# Designing a minibinder for an acyl-CoA thioesterase

The target is an acyl-CoA thioesterase from Alphaproteobacteria.

Target sequence: MSYSRDIQIEFNHCDPAGIVFFPRYFEMVNSVVENFFADVLRHPFARITIEEGCGVPTVRLQVTFTAPSRLGETVRFTLEVEGVGCSSADFRIIAARDGETRLECAQRIVWVGPDGRAQAWPAPLKARLTEQIRSTP

Starting binder sequence: SPLSREEAKEKFRKEVERMKAEGELTMSVEEAMEIFEKILDSYESGNLELTAKDLYVLDLVFIKRGLKLPFFRQ

Backbone model:
């Protein structure tokens, strides 16, 4: 199963030459993950953080940059769930345009409770995450 | 006009010094500089591998404070 969002490269993402300044990609990746939780898992970040006092911090991120993205382009970010642990999830995220990969990202997030410590996913949420692994051809 | 590595480090240091003085940075300036240098080395090697502390620095300084460094290009 995959989830995609199109993100337009805007001036504030770029250095003066119109090339994405790489930390702006992390903002874009975070947006994709947030919207995946809302759209697919039906458990938006506002519910997690504000109502429940919980969180899904990123604990590891591996990124390979393969080609630059330029001001004015629209880049497709595609998220796949690679694995789900007791308290963690592993995502693969690829940003591409017209068949050209711009970056590839491996990300691990962890469910934390109100005390800021890792704890088991809520059972309904873990089930929905796990379904995303098994529905991909 | 990309910055040199030393120019990028100087701009980063000034920003984190300002943030520390304003109470917005929860680590020492020197700890933030060490993290930034590790990130620079990792980026220059072609692959970034970032832990939670690295991501805290990236998010706070480059995303929330909006510091831009026209050093990081290929």

All structures here, and the binding effects judged from them, are computed rather than measured.

## Trial 1

Is L48->T likely to improve, impair or maintain binding?

Prediction: It likely impairs binding severely. Binder L48, in the strand, rests against target F22, F26 and F65 and makes a backbone hydrogen bond with target V63. With threonine, the binder cannot be placed reliably on the target. The smaller, more polar side chain probably cannot fill this aromatic patch. The starting design remains the incumbent, the best design so far and the basis for the next trial.

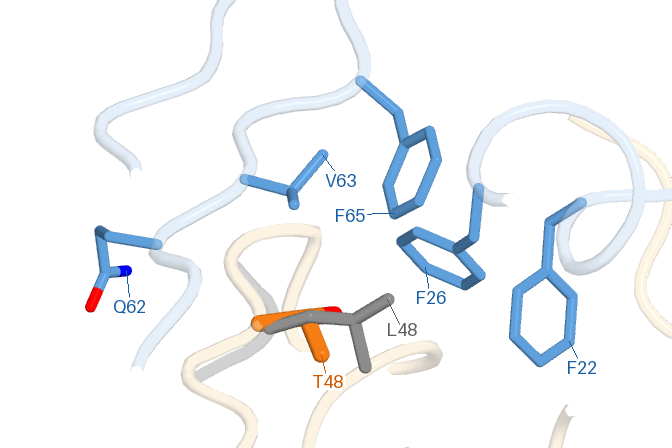
L48->T, with the old side chain in gray, the new one in orange, and target F22, F26, Q62, V63 and F65 in blue. Only one of the repeated predictions is pictured each time, with dashes for its possible hydrogen bonds; only those that persist from model to model count as bonds in the text.

## Trial 2

Is the E44->Q variant predicted to bind the target more strongly?

Prediction: Yes, it appears to bind more strongly. The change removes a negative charge from the binder's second helix while preserving side-chain size. Neither residue makes a lasting contact with the target, so the contacts do not explain the gain. E44->Q is carried forward.

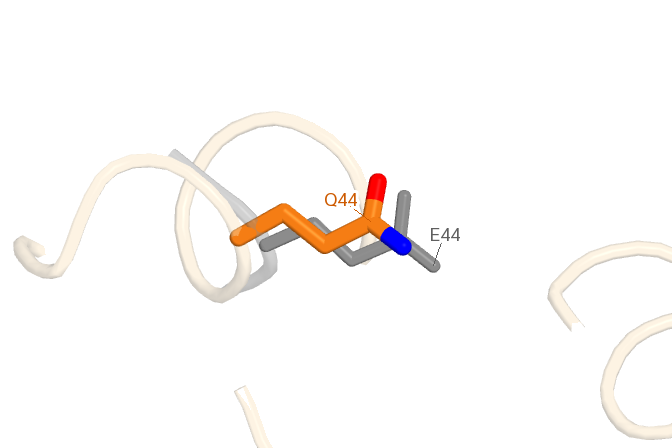
E44->Q, with no target residue near enough to draw.

## Trial 3

Does G66->D reduce binding to the target?

Prediction: Yes, it reduces it. Binder G66, in a loop, only grazes target R24. Aspartate forms a salt bridge with that arginine, but binder P70 loses its contact with target P16. Glycine allows backbone shapes that other residues resist, so the new charge pair may come at the cost of the loop's fit. The incumbent stays.

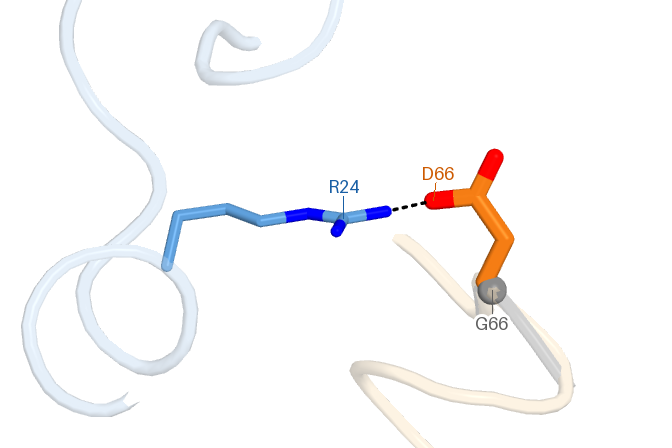
G66->D beside target R24.

## Trial 4

Is the effect of N47->I on affinity positive, negative or null?

Prediction: Negative. In the binder's strand, N47 lies against target T64 and hydrogen-bonds to it. Isoleucine has no polar group for that bond and leans on target Q62 instead, while binder F72 loses contact with target F22. This polar stretch of the target seems to prefer a hydrogen-bonding partner. N47 is retained.

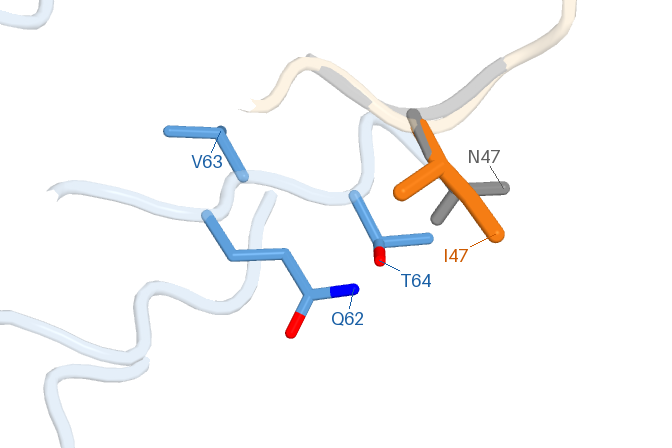
N47->I with target Q62, V63 and T64.

## Trial 5

Would the Y43->I/E49->S/L50->E/G66->Y variant bind more weakly than the incumbent, or more strongly?

Prediction: Much more weakly, most likely. In the incumbent, binder Y43 meets target F22 and F65, binder E49 meets target Q62, binder L50 meets target F26 and L61, and binder G66 brushes target R24. The variant has no dependable bound arrangement and is dropped. Putting a charge in the hydrophobic site of L50 is a plausible cause, but any of the changes could contribute.

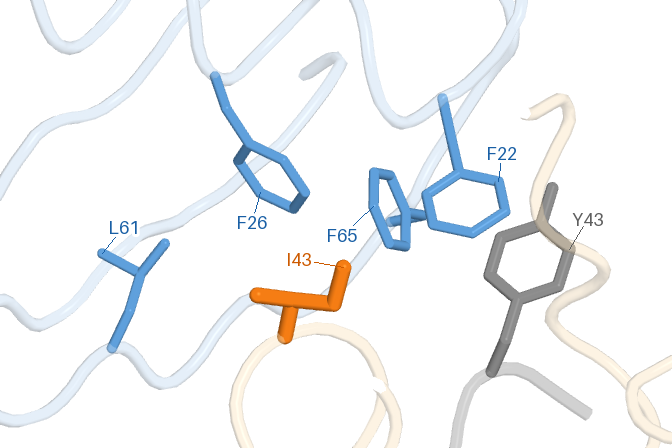
Y43->I with target F22, F26, L61 and F65, the variant overlaid on the earlier design's pose.

## Trial 6

Should Y43->E be expected to improve, impair or maintain binding?

Prediction: It likely impairs binding. From the binder's second helix, Y43 covers target F22 and F65, whereas glutamate finds no consistent partner. Nearby packing also rearranges: binder I39 leaves target F22, and binder L50 shifts from target F26 to F22. A charged side chain is probably a poor substitute for a ring against these phenylalanines. The incumbent stands.

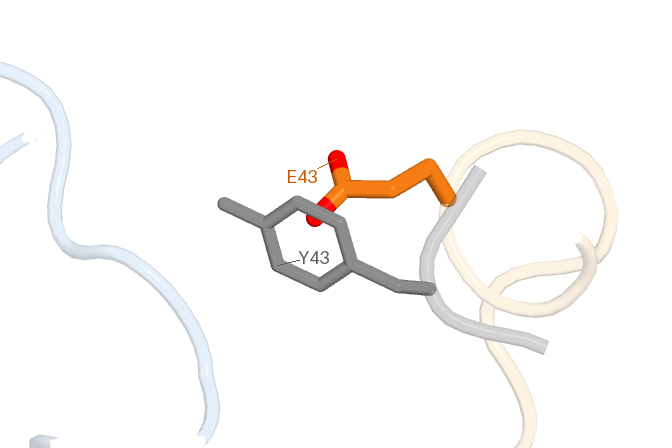
Y43->E, with the old binder overlaid on the new pose and no target residue near enough to draw.

## Trial 7

Is the Y43->F/G46->Y/L50->E/F72->Y variant predicted to bind more strongly?

Prediction: No, it appears to bind far more weakly. In the incumbent, binder Y43, L50 and F72 together cover target F21, F22, F26, L61 and F65, and binder loop residue G46 shares a backbone hydrogen bond with target F65. No convincing complex emerges for the variant, which is set aside. Trial 5 also contains L50->E and ends the same way, which casts suspicion on the glutamate without isolating it.

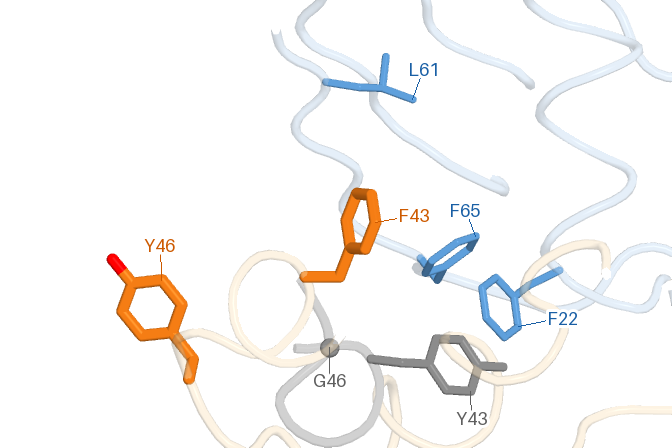
Y43->F/G46->Y with target F22, L61 and F65, the variant overlaid on the earlier design's pose.

## Trial 8

Does F72->Y alone reduce binding to the target?

Prediction: Yes, it reduces it. Binder F72, in the C-terminal loop, sits against target F21 and F22, but tyrosine keeps no stable contact. Its added hydroxyl may be hard to accommodate against these nonpolar rings, leaving them less covered. The change is not kept.

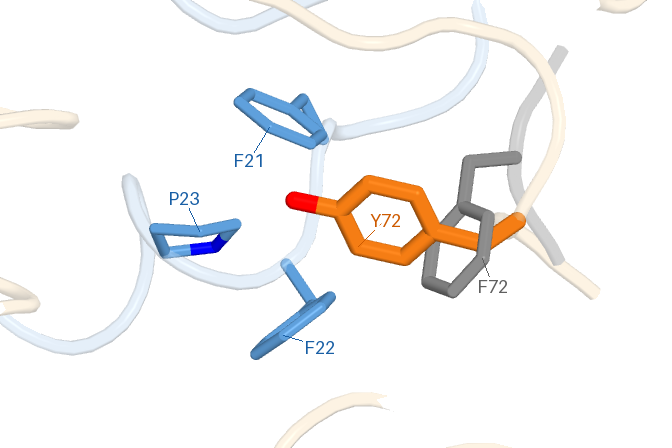
F72->Y with target F21, F22 and P23.

## Trial 9

Is the effect of R73->H on affinity positive, negative or null?

Prediction: Null, or nearly so. Binder loop residue R73 forms a salt bridge with target D15 and lies against target I19. The shorter, mostly neutral histidine only skims target D15, A17 and I19. The salt bridge therefore seems to add little, as is common for charge pairs exposed to water. The incumbent keeps R73.

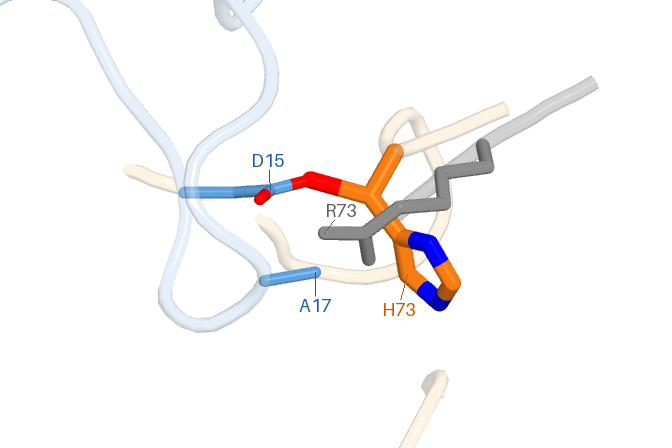
R73->H with target D15 and A17, the old binder overlaid on the new pose.

## Trial 10

Would the I39->F variant bind more weakly than the incumbent, or more strongly?

Prediction: Far more weakly, most likely. Either residue reaches target F22 from the binder's second helix. With phenylalanine, however, binder L58 and P70 part from target F26 and P16 respectively, and binder K68 loses its hydrogen bond to the backbone of target N12. The larger ring may wedge the surfaces apart. I39 stays.

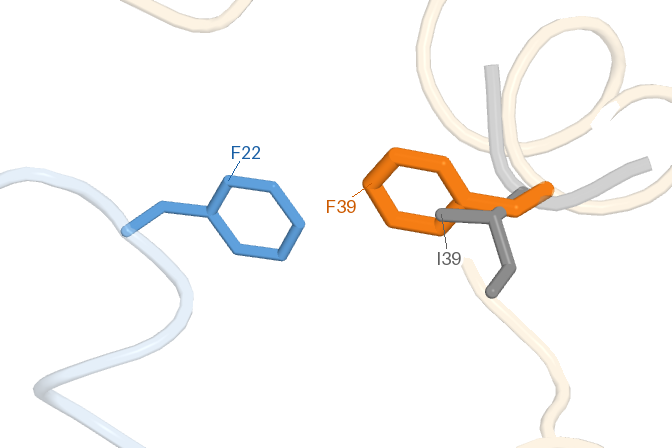
I39->F beside target F22.

## Trial 11

Is L60->Q likely to improve, impair or maintain binding?

Prediction: It likely impairs binding. Neither residue at this position in the binder's third helix holds a contact with the target. Even so, binder Y43 separates from target F65, and binder I63 from target P23 and R24. The effect looks indirect, perhaps because leucine supports the arrangement of the binder's helices better than polar glutamine does. The incumbent is unchanged.

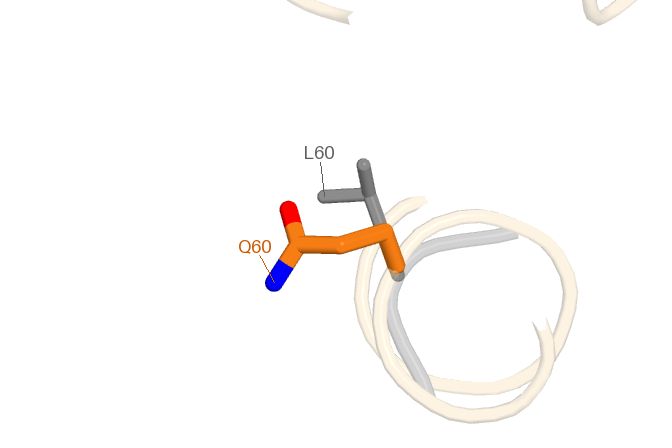
L60->Q, with no target residue within drawing range.

## Trial 12

Is the L50->F/L55->I/L67->F/K68->R variant predicted to bind more strongly?

Prediction: No, it appears to bind much more weakly. Binder F50 keeps the strand's backbone bond to target L61 but trades target F26 for F22 and V63. Binder I55, in the third helix, spreads beyond target T58 and L61 to F26, V59 and R60. In the loop, binder F67 grazes target R24 instead of F21, and binder R68 lacks the lysine's hydrogen bond to target C14.

Binder I39 and L48 both lose target F22, which suggests that the new contacts displace more useful ones. None of the changes is kept.

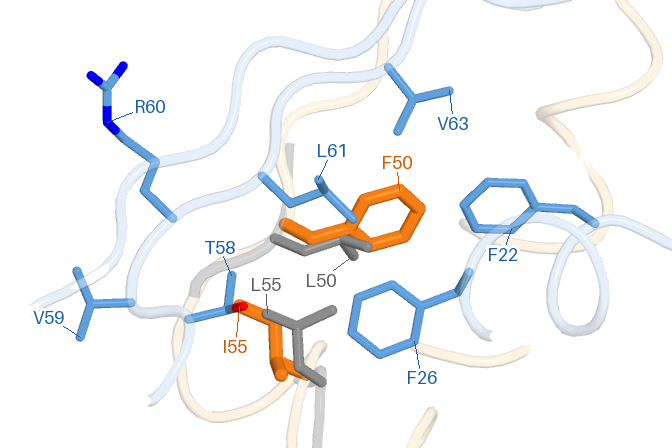
L50->F/L55->I with target F22, F26, T58, V59, R60, L61 and V63.

## Trial 13

Does L50->F alone reduce binding to the target?

Prediction: Yes, it reduces it greatly. Phenylalanine preserves the leucine's contacts with target F26 and L61, backbone bond included, and adds target V63. Yet binder Y43 loses target F65, and binder R73 loses its packing against target I19. Being hydrophobic is apparently not enough here, and the ring may be too bulky for the rest of the interface to settle. L50 stays.

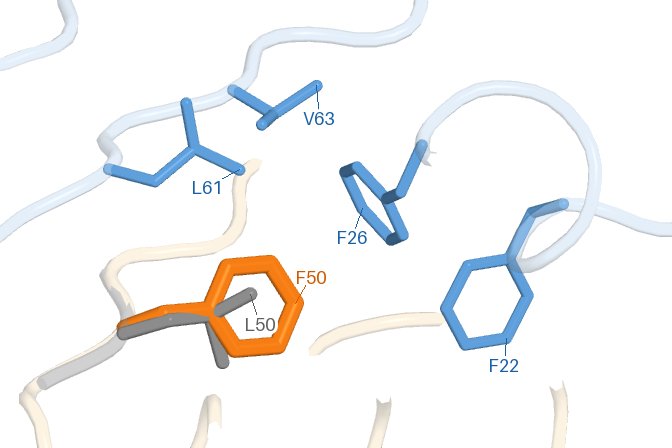
L50->F with target F22, F26, L61 and V63.

## Trial 14

Is the effect of K38->R on affinity positive, negative or null?

Prediction: Positive. This site in the binder's second helix keeps its charge and has no persistent target contact before or after. Elsewhere, binder N47 moves its hydrogen bond from target T64 to Q62, binder G46 loses its backbone bond to target F65, and binder I63 leaves target P23. These shifts offer no clear reason for the gain. K38->R joins E44->Q in the incumbent.

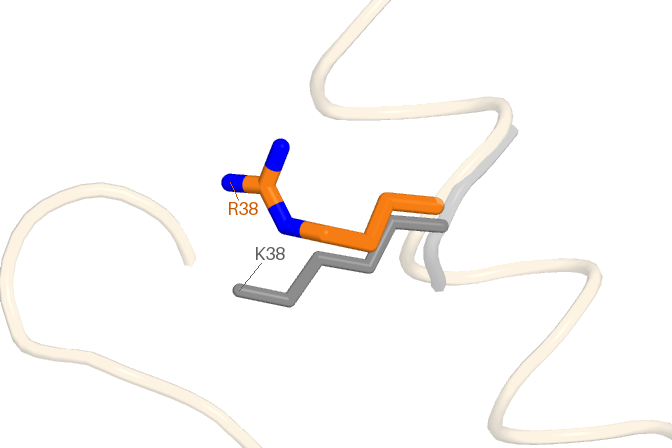
K38->R, with no target residue close enough to show.

## Trial 15

Would the F71->L variant bind more weakly than the incumbent, or more strongly?

Prediction: Probably neither; the two are roughly equal. Binder loop residue F71 touches target P16 and A17, and its backbone hydrogen-bonds to target D15. Leucine settles on target F21 and F22 instead. Binder G46 and N47 regain their bonds to target F65 and T64, while binder L48 loses target F26. The gains and losses may cancel, and the change is not adopted.

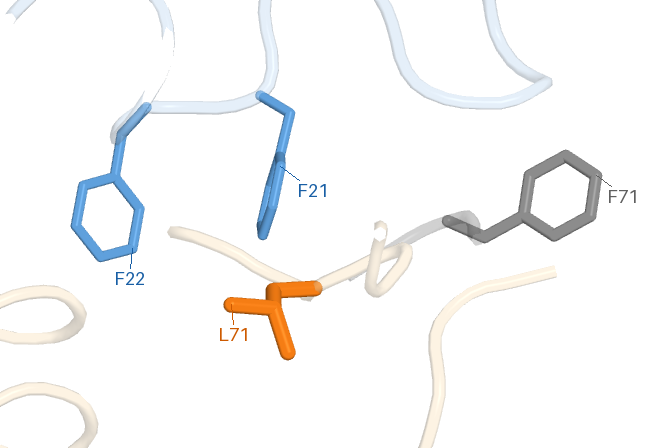
F71->L with target F21 and F22, the old binder overlaid on the new pose.

## Trial 16

Should I63->D be expected to improve, impair or maintain binding?

Prediction: It likely impairs binding severely. Binder I63, in the third helix, lies against target E27. With aspartate, no reliable binding position is found. The change removes nonpolar surface and would put a negative charge beside that glutamate, so lost packing and repulsion are both plausible causes. The incumbent stands.

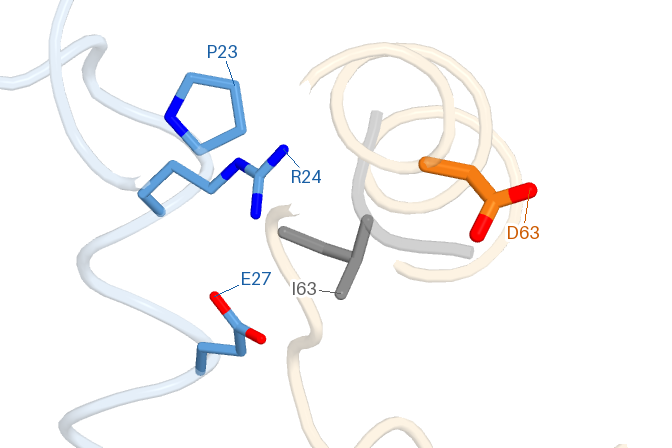
I63->D with target P23, R24 and E27, the variant overlaid on the earlier design's pose.

## Trial 17

Is the L3->M/Q44->E/D59->E/L67->F variant predicted to bind more strongly?

Prediction: No, it appears to bind far more weakly. Binder positions 3 and 44 still have no firm target contact, binder E59 in the third helix just reaches target N30, and binder position 67 brushes target F21 as before. Among other shifts, binder K68 loses its bond to the backbone of target C14. Q44->E undoes the favorable change of trial 2, but the contacts do not account for so large a drop. The variant is discarded.

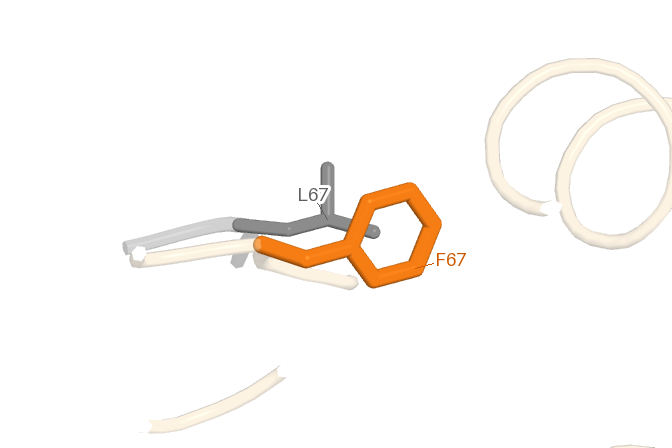
L67->F, with no target residue near enough to draw.

## Trial 18

Does K9->L/K11->V/F71->L/F72->K reduce binding to the target?

Prediction: No, it increases it. Positions 9 and 11, in the binder's first helix, have no regular target contact in either form. Binder position 71 again moves from target D15, P16 and A17 to F21 and F22, while binder K72 gives up the phenylalanine's contact with target F22.

Binder L71 may take over the cover of these rings, freeing position 72 to be polar in a way it is not in trial 8. Since F71->L alone is predicted to be neutral, the gain seems to need at least one of the other changes. All four are carried forward.

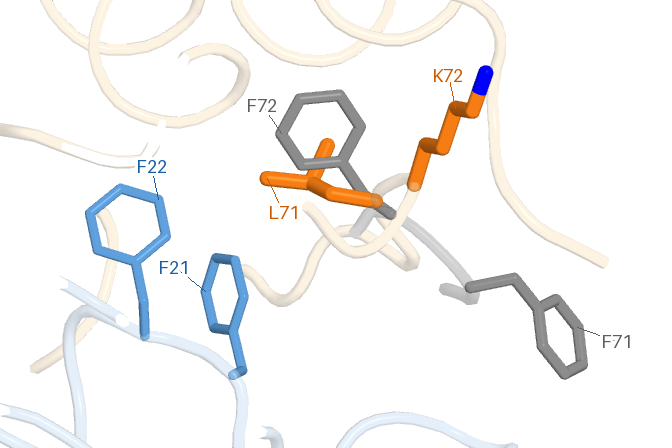
F71->L/F72->K with target F21 and F22, the old binder overlaid on the new pose.

## The final design

The best design overall carries K9->L/K11->V/K38->R/E44->Q/F71->L/F72->K. It is predicted to bind far better than the starting design, and its interface is modelled with confidence.

Final binder sequence: SPLSREEALEVFRKEVERMKAEGELTMSVEEAMEIFERILDSYQSGNLELTAKDLYVLDLVFIKRGLKLPLKRQ

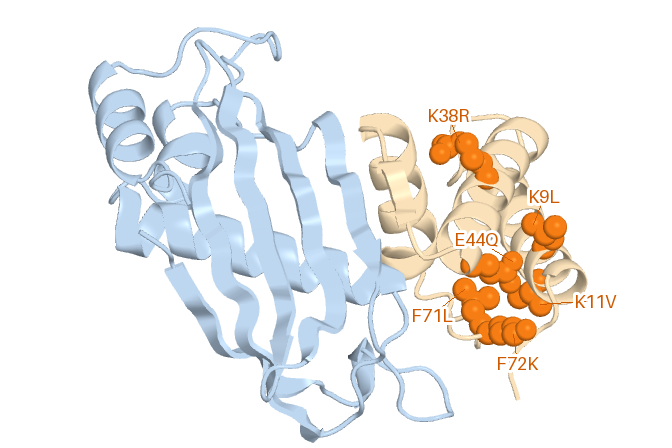
The whole final complex, with the target in pale blue, the binder in pale orange and the side chains that differ from the start as orange spheres.

## What does this target want from a binder?

The predictions favor closely fitted hydrophobic cover for target F21, F22, F26, L61 and F65. Binder I39, Y43, L48 and L50 are central to it, with L55, L58, F62 and L69 alongside and a nonpolar residue at 71 or 72 reaching target F21 and F22. Backbone hydrogen bonds join binder G46, L48 and L50 to target F65, V63 and L61.

Around that core, the predictions favor a hydrogen-bonding side chain at binder position 47, glycine at 66 and a nonpolar residue at 63, next to target E27. They also prefer binder R38, Q44 and L60, although these make no sustained contact with the target.

They argue against larger aromatic rings at binder positions 39 and 50, a small polar residue at 48, and negative charge at 43, 63 and probably 50. Salt bridges at the edge appear to offer little: gaining one to target R24 accompanies weaker predicted binding, and losing one to target D15 leaves it about the same.